Biochemist: The target is a KTSC domain-containing protein from Pseudomonadota: MEREPVTSSNIVSVGYELTSETLEIEFKTTGVYQYLNVPQFIWERFMMADSVGKFFNAEIKNSYPCTKV

The starting minibinder is: HLSPEERRRREYRRKARILAKSSLIFVKFYLRVAERGEQSAAEGVARFQAFRQRLARKLAAIGAEPEEDPEVDAIRAQIQELFRRLLARRNQ

In silico complex, binder last:
Amino acid sequence: MEREPVTSSNIVSVGYELTSETLEIEFKTTGVYQYLNVPQFIWERFMMADSVGKFFNAEIKNSYPCTKV
Amino acid sequence: HLSPEERRRREYRRKARILAKSSLIFVKFYLRVAERGEQSAAEGVARFQAFRQRLARKLAAIGAEPEEDPEVDAIRAQIQELFRRLLARRNQ
Repeated sequence: MEREPVTSSNIVSVGYELTSETLEIEFKTTGVYQYLNVPQFIWERFMMADSVGKFFNAEIKNSYPCTKV
Repeated sequence: HLSPEERRRREYRRKARILAKSSLIFVKFYLRVAERGEQSAAEGVARFQAFRQRLARKLAAIGAEPEEDPEVDAIRAQIQELFRRLLARRNQ
């Protein structure tokens, strides 16, 4: 999945694939994770957030199943 | 040590850079999904324009005068080129 760099204390890069509704996040210390069944509007809100890390913890981390890749 | 105005200017520069990079991510995404036929270019244009309006409001809320920033200017030039390509697809 193609990822783009972001500014965050813990997240290096993020990517989203619309047809599979899969969000992929590269963390600085823990590796790359795919979050499944993430709607496009969540991806868009994620990238609009004042803090990518805070949004992840509040809205994504425990709301969507994930797998380490 | 920093005055309130200096703190606002530093926050503006920091946020402007983050939001410019986010905008580049979005326009690349909207162009890519339009090229794949997964979302129309017209919808991509509308979504990106709404995003730009939200960004402008976030930056204005900091209460600092806009500053020249070569890093942001370079990113905005890339965004402009990609957005022109998205508009061209809508008009086909």

Structural biologist: Every structure and every effect on binding here is a computational prediction, not a measurement.

Biochemist: In the first step, do Q39G and K58R improve the binder's fit to the target?

Structural biologist: No, predicted binding worsens. Binder Q39 hydrogen-bonds to target Q40, while K58 bonds to the target's M48 backbone and pairs with D50. The variant cannot be placed reliably, and neither replacement can be blamed alone.

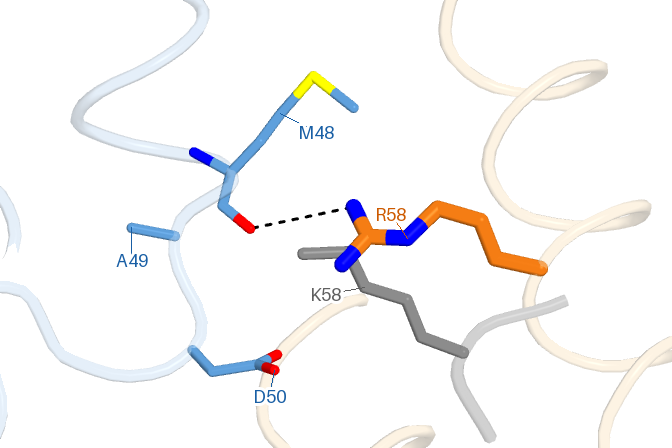
K58R near target M48, A49 and D50, with the old side chain gray, the new one orange and target residues blue. Dashes in these pictures mark polar contacts in a single prediction; some don't hold up in repeat predictions, and the text doesn't count them.

Biochemist: Is F51V harmful or helpful to the complex?

Structural biologist: Very harmful, by prediction. F51, on the binder's second helix, rests against target M48. Valine may be too short to reach it, though the variant's placement is uncertain.

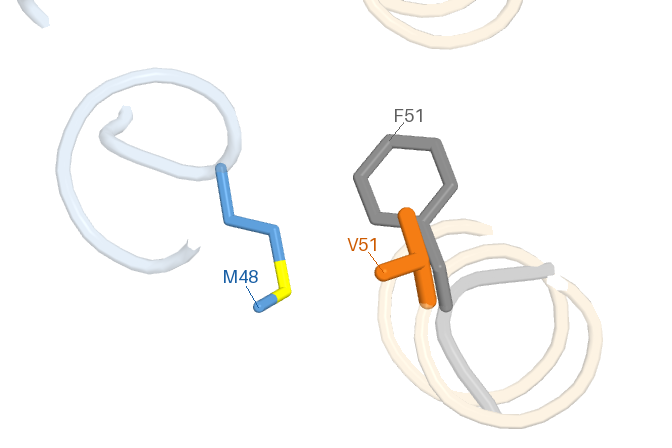
F51V overlaid on the earlier pose, beside target M48.

Biochemist: What's the verdict on F29M?

Structural biologist: Unfavorable: weaker predicted binding. F29, on the binder's first helix, lies against target Y16, L18 and W43. Methionine loses L18, and binder K58 loses its backbone bond. Despite contacts gained elsewhere, the broad ring seems better suited to this hydrophobic patch.

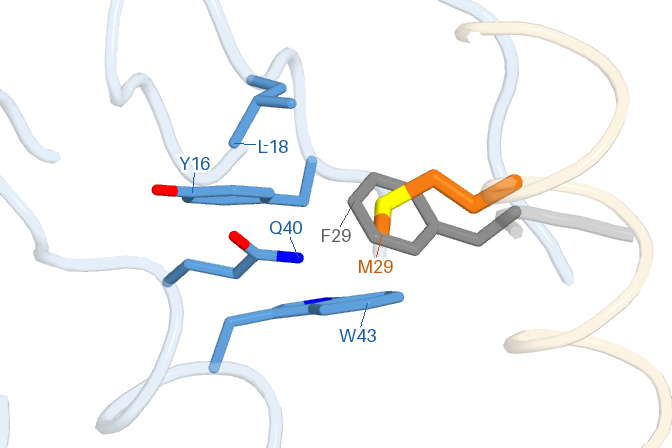
F29M among target Y16, L18, Q40 and W43.

Biochemist: Do E38Q and Q39L improve complementarity?

Structural biologist: No, computed binding worsens sharply. In the binder's loop, E38 touches target T19 and Q39 bonds to target Q40. Leucine cannot make that hydrogen bond, which may matter, but there is no dependable structure to check.

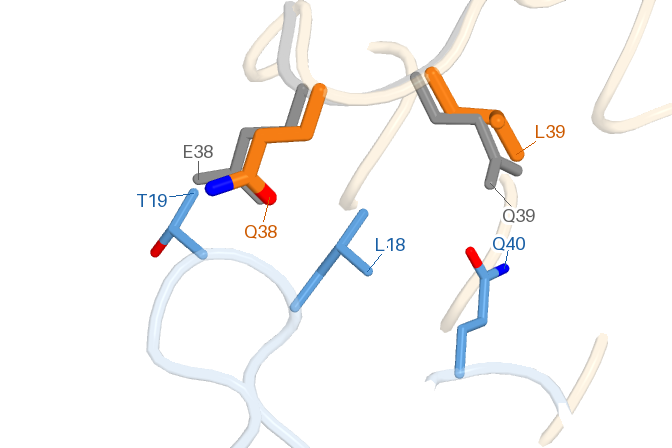
E38Q and Q39L overlaid on the earlier pose, near target L18, T19 and Q40.

Biochemist: Does F26D help or harm?

Structural biologist: It is predicted to harm greatly, leaving no clear binding mode. Binder F26 leans on target E44 and M47. Aspartate would remove that nonpolar cover and put a negative charge beside E44.

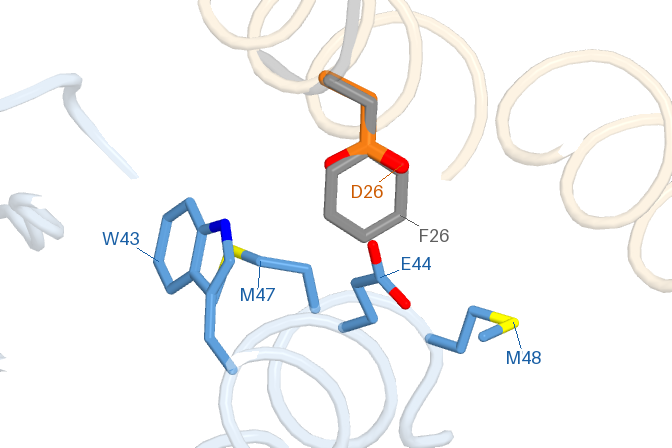
F26D overlaid on the earlier pose, near target W43, E44, M47 and M48.

Biochemist: What's the verdict on F29I with F51Y?

Structural biologist: Much weaker predicted binding, with no settled arrangement. Branched isoleucine may fit target Y16, L18 and W43 poorly, and tyrosine adds a hydroxyl near target M48. Either could be responsible.

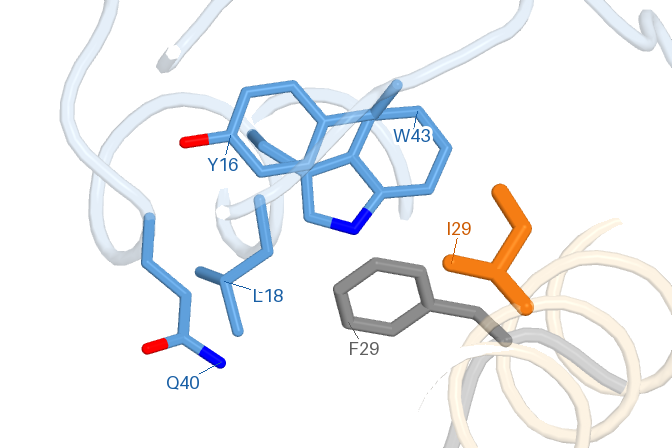
F29I among target Y16, L18, Q40 and W43.

Biochemist: Does R32D improve the interface?

Structural biologist: No, expected binding falls steeply. Binder R32 forms a salt bridge with target E2. The new geometry is uncertain, but aspartate would presumably repel that partner.

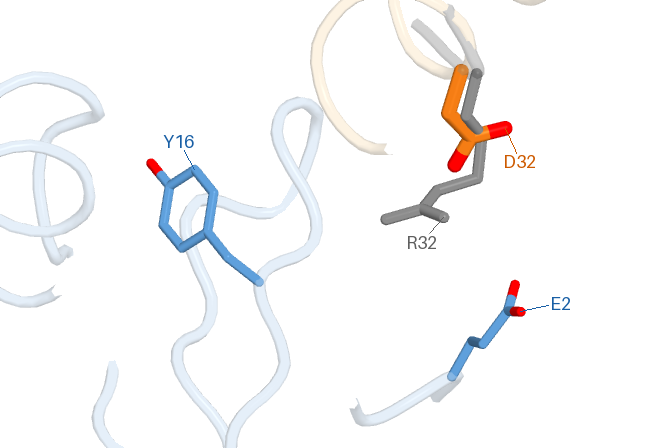
R32D overlaid on the earlier pose, near target E2 and Y16.

Biochemist: Is Y30E harmful or helpful?

Structural biologist: Strongly harmful in the prediction, which no longer places the binder convincingly. Binder Y30 donates a hydrogen bond to target E44. Glutamate probably trades that for charge repulsion.

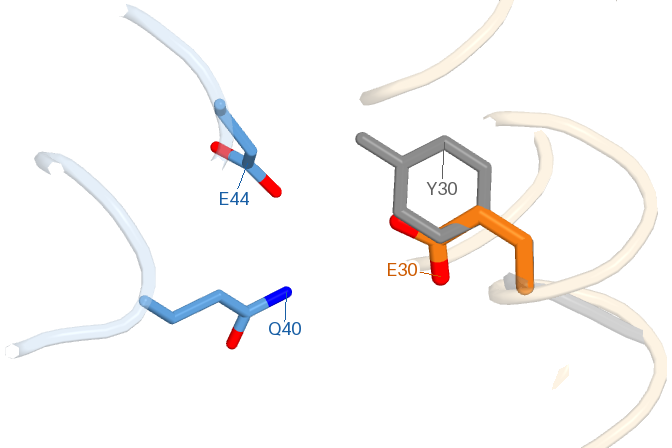
Y30E overlaid on the earlier pose, near target Q40 and E44.

Biochemist: How does E38R fare?

Structural biologist: Predicted binding is far weaker, and the pose is unresolved. Binder E38's contact with target T19 doesn't explain so large a drop. The starting design is still the running best.

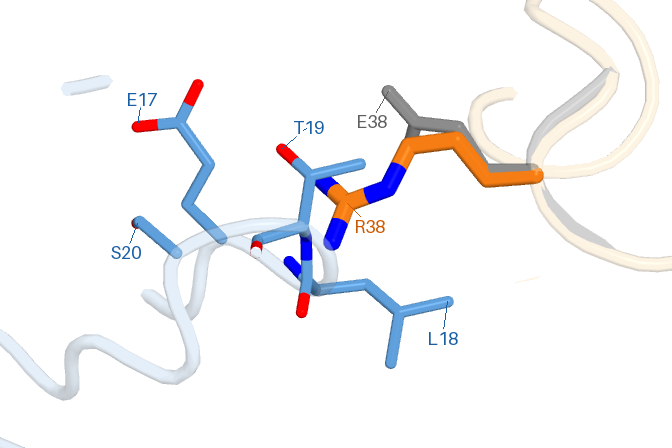
E38R overlaid on the earlier pose, near target E17, L18, T19 and S20.

Biochemist: Does S22R improve complementarity?

Structural biologist: Yes, predicted binding improves greatly. S22, on the binder's first helix, hydrogen-bonds to the backbone of target M47. Arginine keeps that bond, reaches the backbone of target A49 and lies along M47. Its length and hydrogen-bond donors likely suit these backbone carbonyls. This becomes the running best.

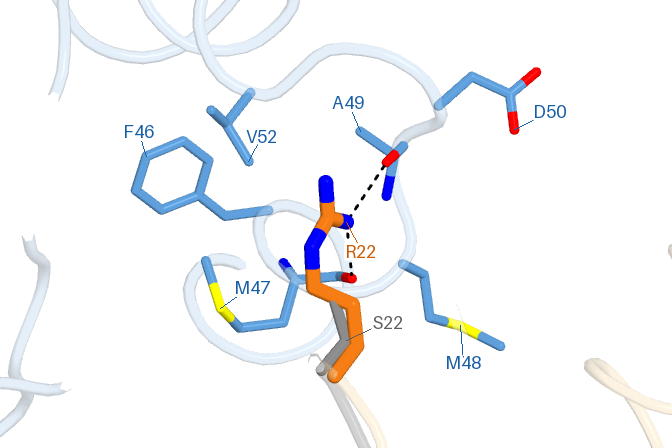
S22R near target F46, M47, M48, A49, D50 and V52.

Biochemist: With R22 in place, is E38L harmful or helpful?

Structural biologist: Harmful, as modelled. Leucine still touches target T19 and removes a negative charge near target E17, but binder F29 loses contact with target L18. This loop position may prefer a polar side chain of glutamate's size.

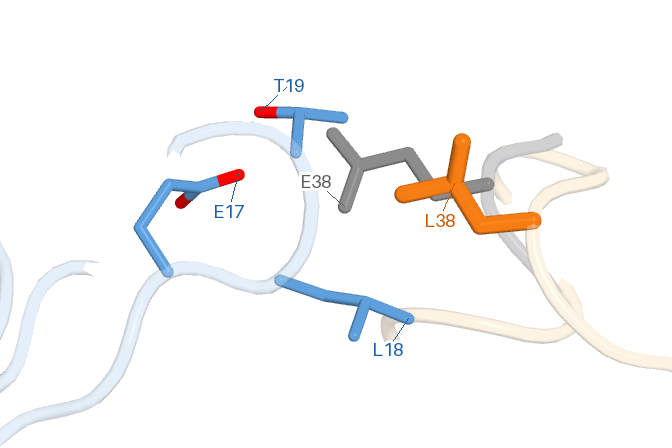
E38L near target E17, L18 and T19.

Biochemist: What's the verdict on R36M with F51L?

Structural biologist: Very unfavorable for computed binding. Methionine cannot keep binder R36's salt bridge to target E17, and leucine replaces the ring against target M48. The variant has no trustworthy pose, and the effects can't be separated.

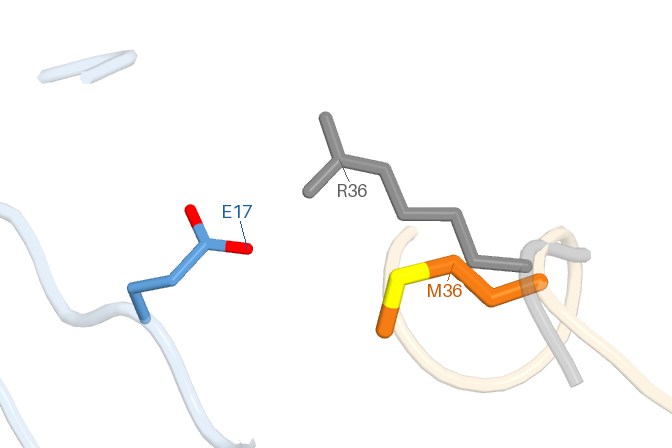
R36M overlaid on the earlier pose, beside target E17.

Biochemist: Does F51H improve the fit?

Structural biologist: No, predicted binding is far worse, and the placement is doubtful. Histidine offers target M48 a ring, but a smaller, more polar one. Every variant tried here is consistent with a preference for phenylalanine's large, wholly nonpolar face.

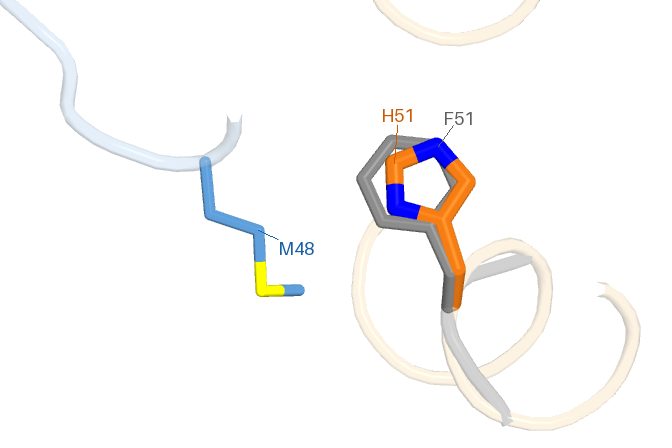
F51H overlaid on the earlier pose, beside target M48.

Biochemist: Is E38Q alone harmful or helpful?

Structural biologist: Neither; it is predicted to be roughly neutral and isn't kept. Glutamine stays against target T19 and hydrogen-bonds to target E17. Binder F29 again loses target L18, so that loss alone hardly explains E38L. The result also points to Q39L in the earlier pair, although that design lacks R22.

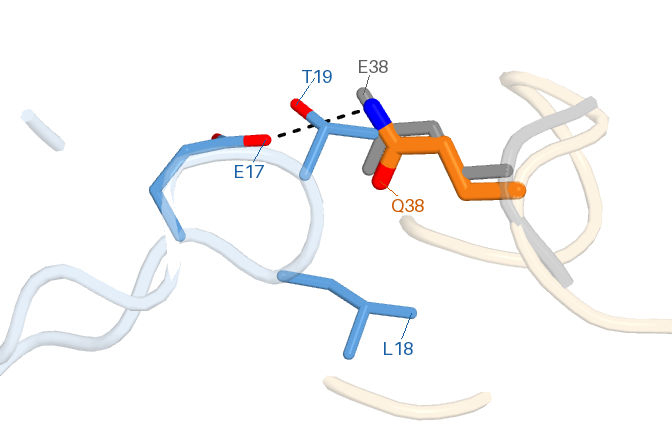
E38Q near target E17, L18 and T19.

Biochemist: What's the verdict on I25L?

Structural biologist: No real change in expected binding. Both side chains nestle against target E4, W43 and M47, suggesting either shape fits. The running best keeps I25.

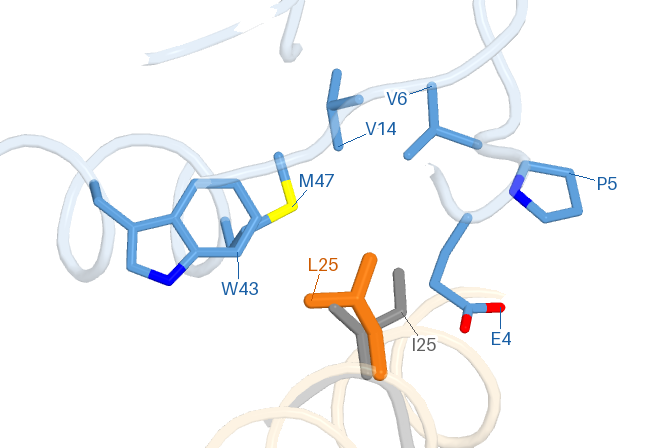
I25L among target E4, P5, V6, V14, W43 and M47.

Biochemist: Do F26M and Y30R improve complementarity?

Structural biologist: Yes, predicted binding improves. Binder F26 touches target E44, M47 and M48, whereas methionine meets W43 and M47. Arginine turns Y30's hydrogen bond with target E44 into a salt bridge and also bonds to target Q40. Binder F51 and L55 gain contact with target M47 and M48 respectively, while binder K58 loses its backbone bond. Both replacements enter the running best, though this step can't divide the credit.

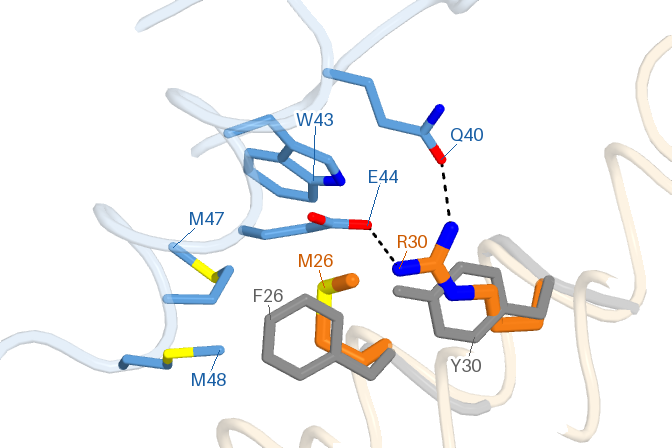
F26M and Y30R near target Q40, W43, E44, M47 and M48.

Biochemist: Is R22W harmful or helpful?

Structural biologist: Severely harmful, by prediction, with no reliable complex. Binder R22 bonds to the backbone of target M47 and A49, and a bulky, rigid indole probably can't reproduce that. R22 stays.

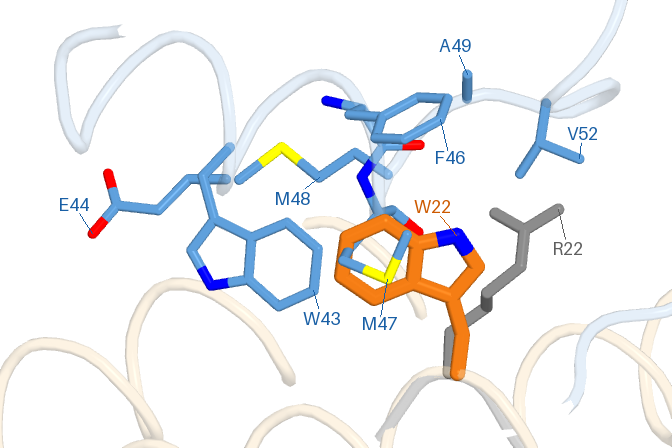
R22W overlaid on the earlier pose, near target W43, E44, F46, M47, M48, A49 and V52.

Biochemist: What's the verdict on R30Y?

Structural biologist: Favorable: stronger predicted binding, so it is kept. Tyrosine gives up arginine's bond to target Q40 and its salt bridge, restoring the hydrogen bond to target E44. Binder M26 now touches E44 too, so better packing may outweigh the lost charge pair. This design differs from the S22R design only by F26M, which credits methionine with the earlier gain.

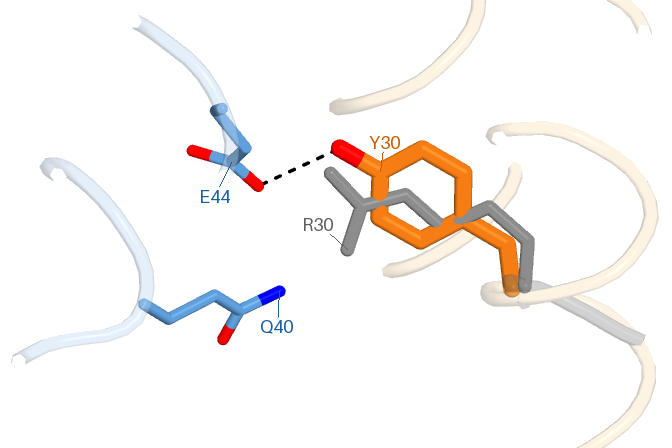
R30Y near target Q40 and E44.

Biochemist: Which design is best overall?

Structural biologist: The one carrying S22R and F26M, predicted to bind far better than the start: HLSPEERRRREYRRKARILAKRSLIMVKFYLRVAERGEQSAAEGVARFQAFRQRLARKLAAIGAEPEEDPEVDAIRAQIQELFRRLLARRNQ

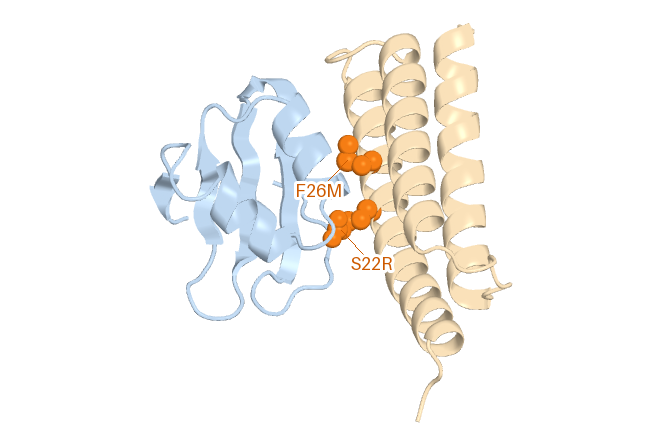
The final complex, with the target pale blue, the binder pale orange, and the S22R and F26M side chains as orange spheres.

Biochemist: What does this target want from a binder?

Structural biologist: The predictions favor a nonpolar core over target Y16, L18, W43, M47 and M48. On the binder, that means isoleucine or leucine at 25, methionine at 26, and phenylalanine at 29 and 51. Beside this core, they favor arginine at 22 to reach the target's backbone, tyrosine at 30 for target E44, glutamate or glutamine at 38, and probably glutamine at 39 for target Q40.

Positive side chains meet the target's acidic residues: binder R32 pairs with E2, K28 with E4, R47 with E44, and K15 and K58 with D50, although only R32 is varied alone. The predictions argue against acidic residues at binder positions 26, 30 and 32, tryptophan at 22, arginine or leucine at 38, and smaller or more polar substitutes for the phenylalanines at 29 and 51.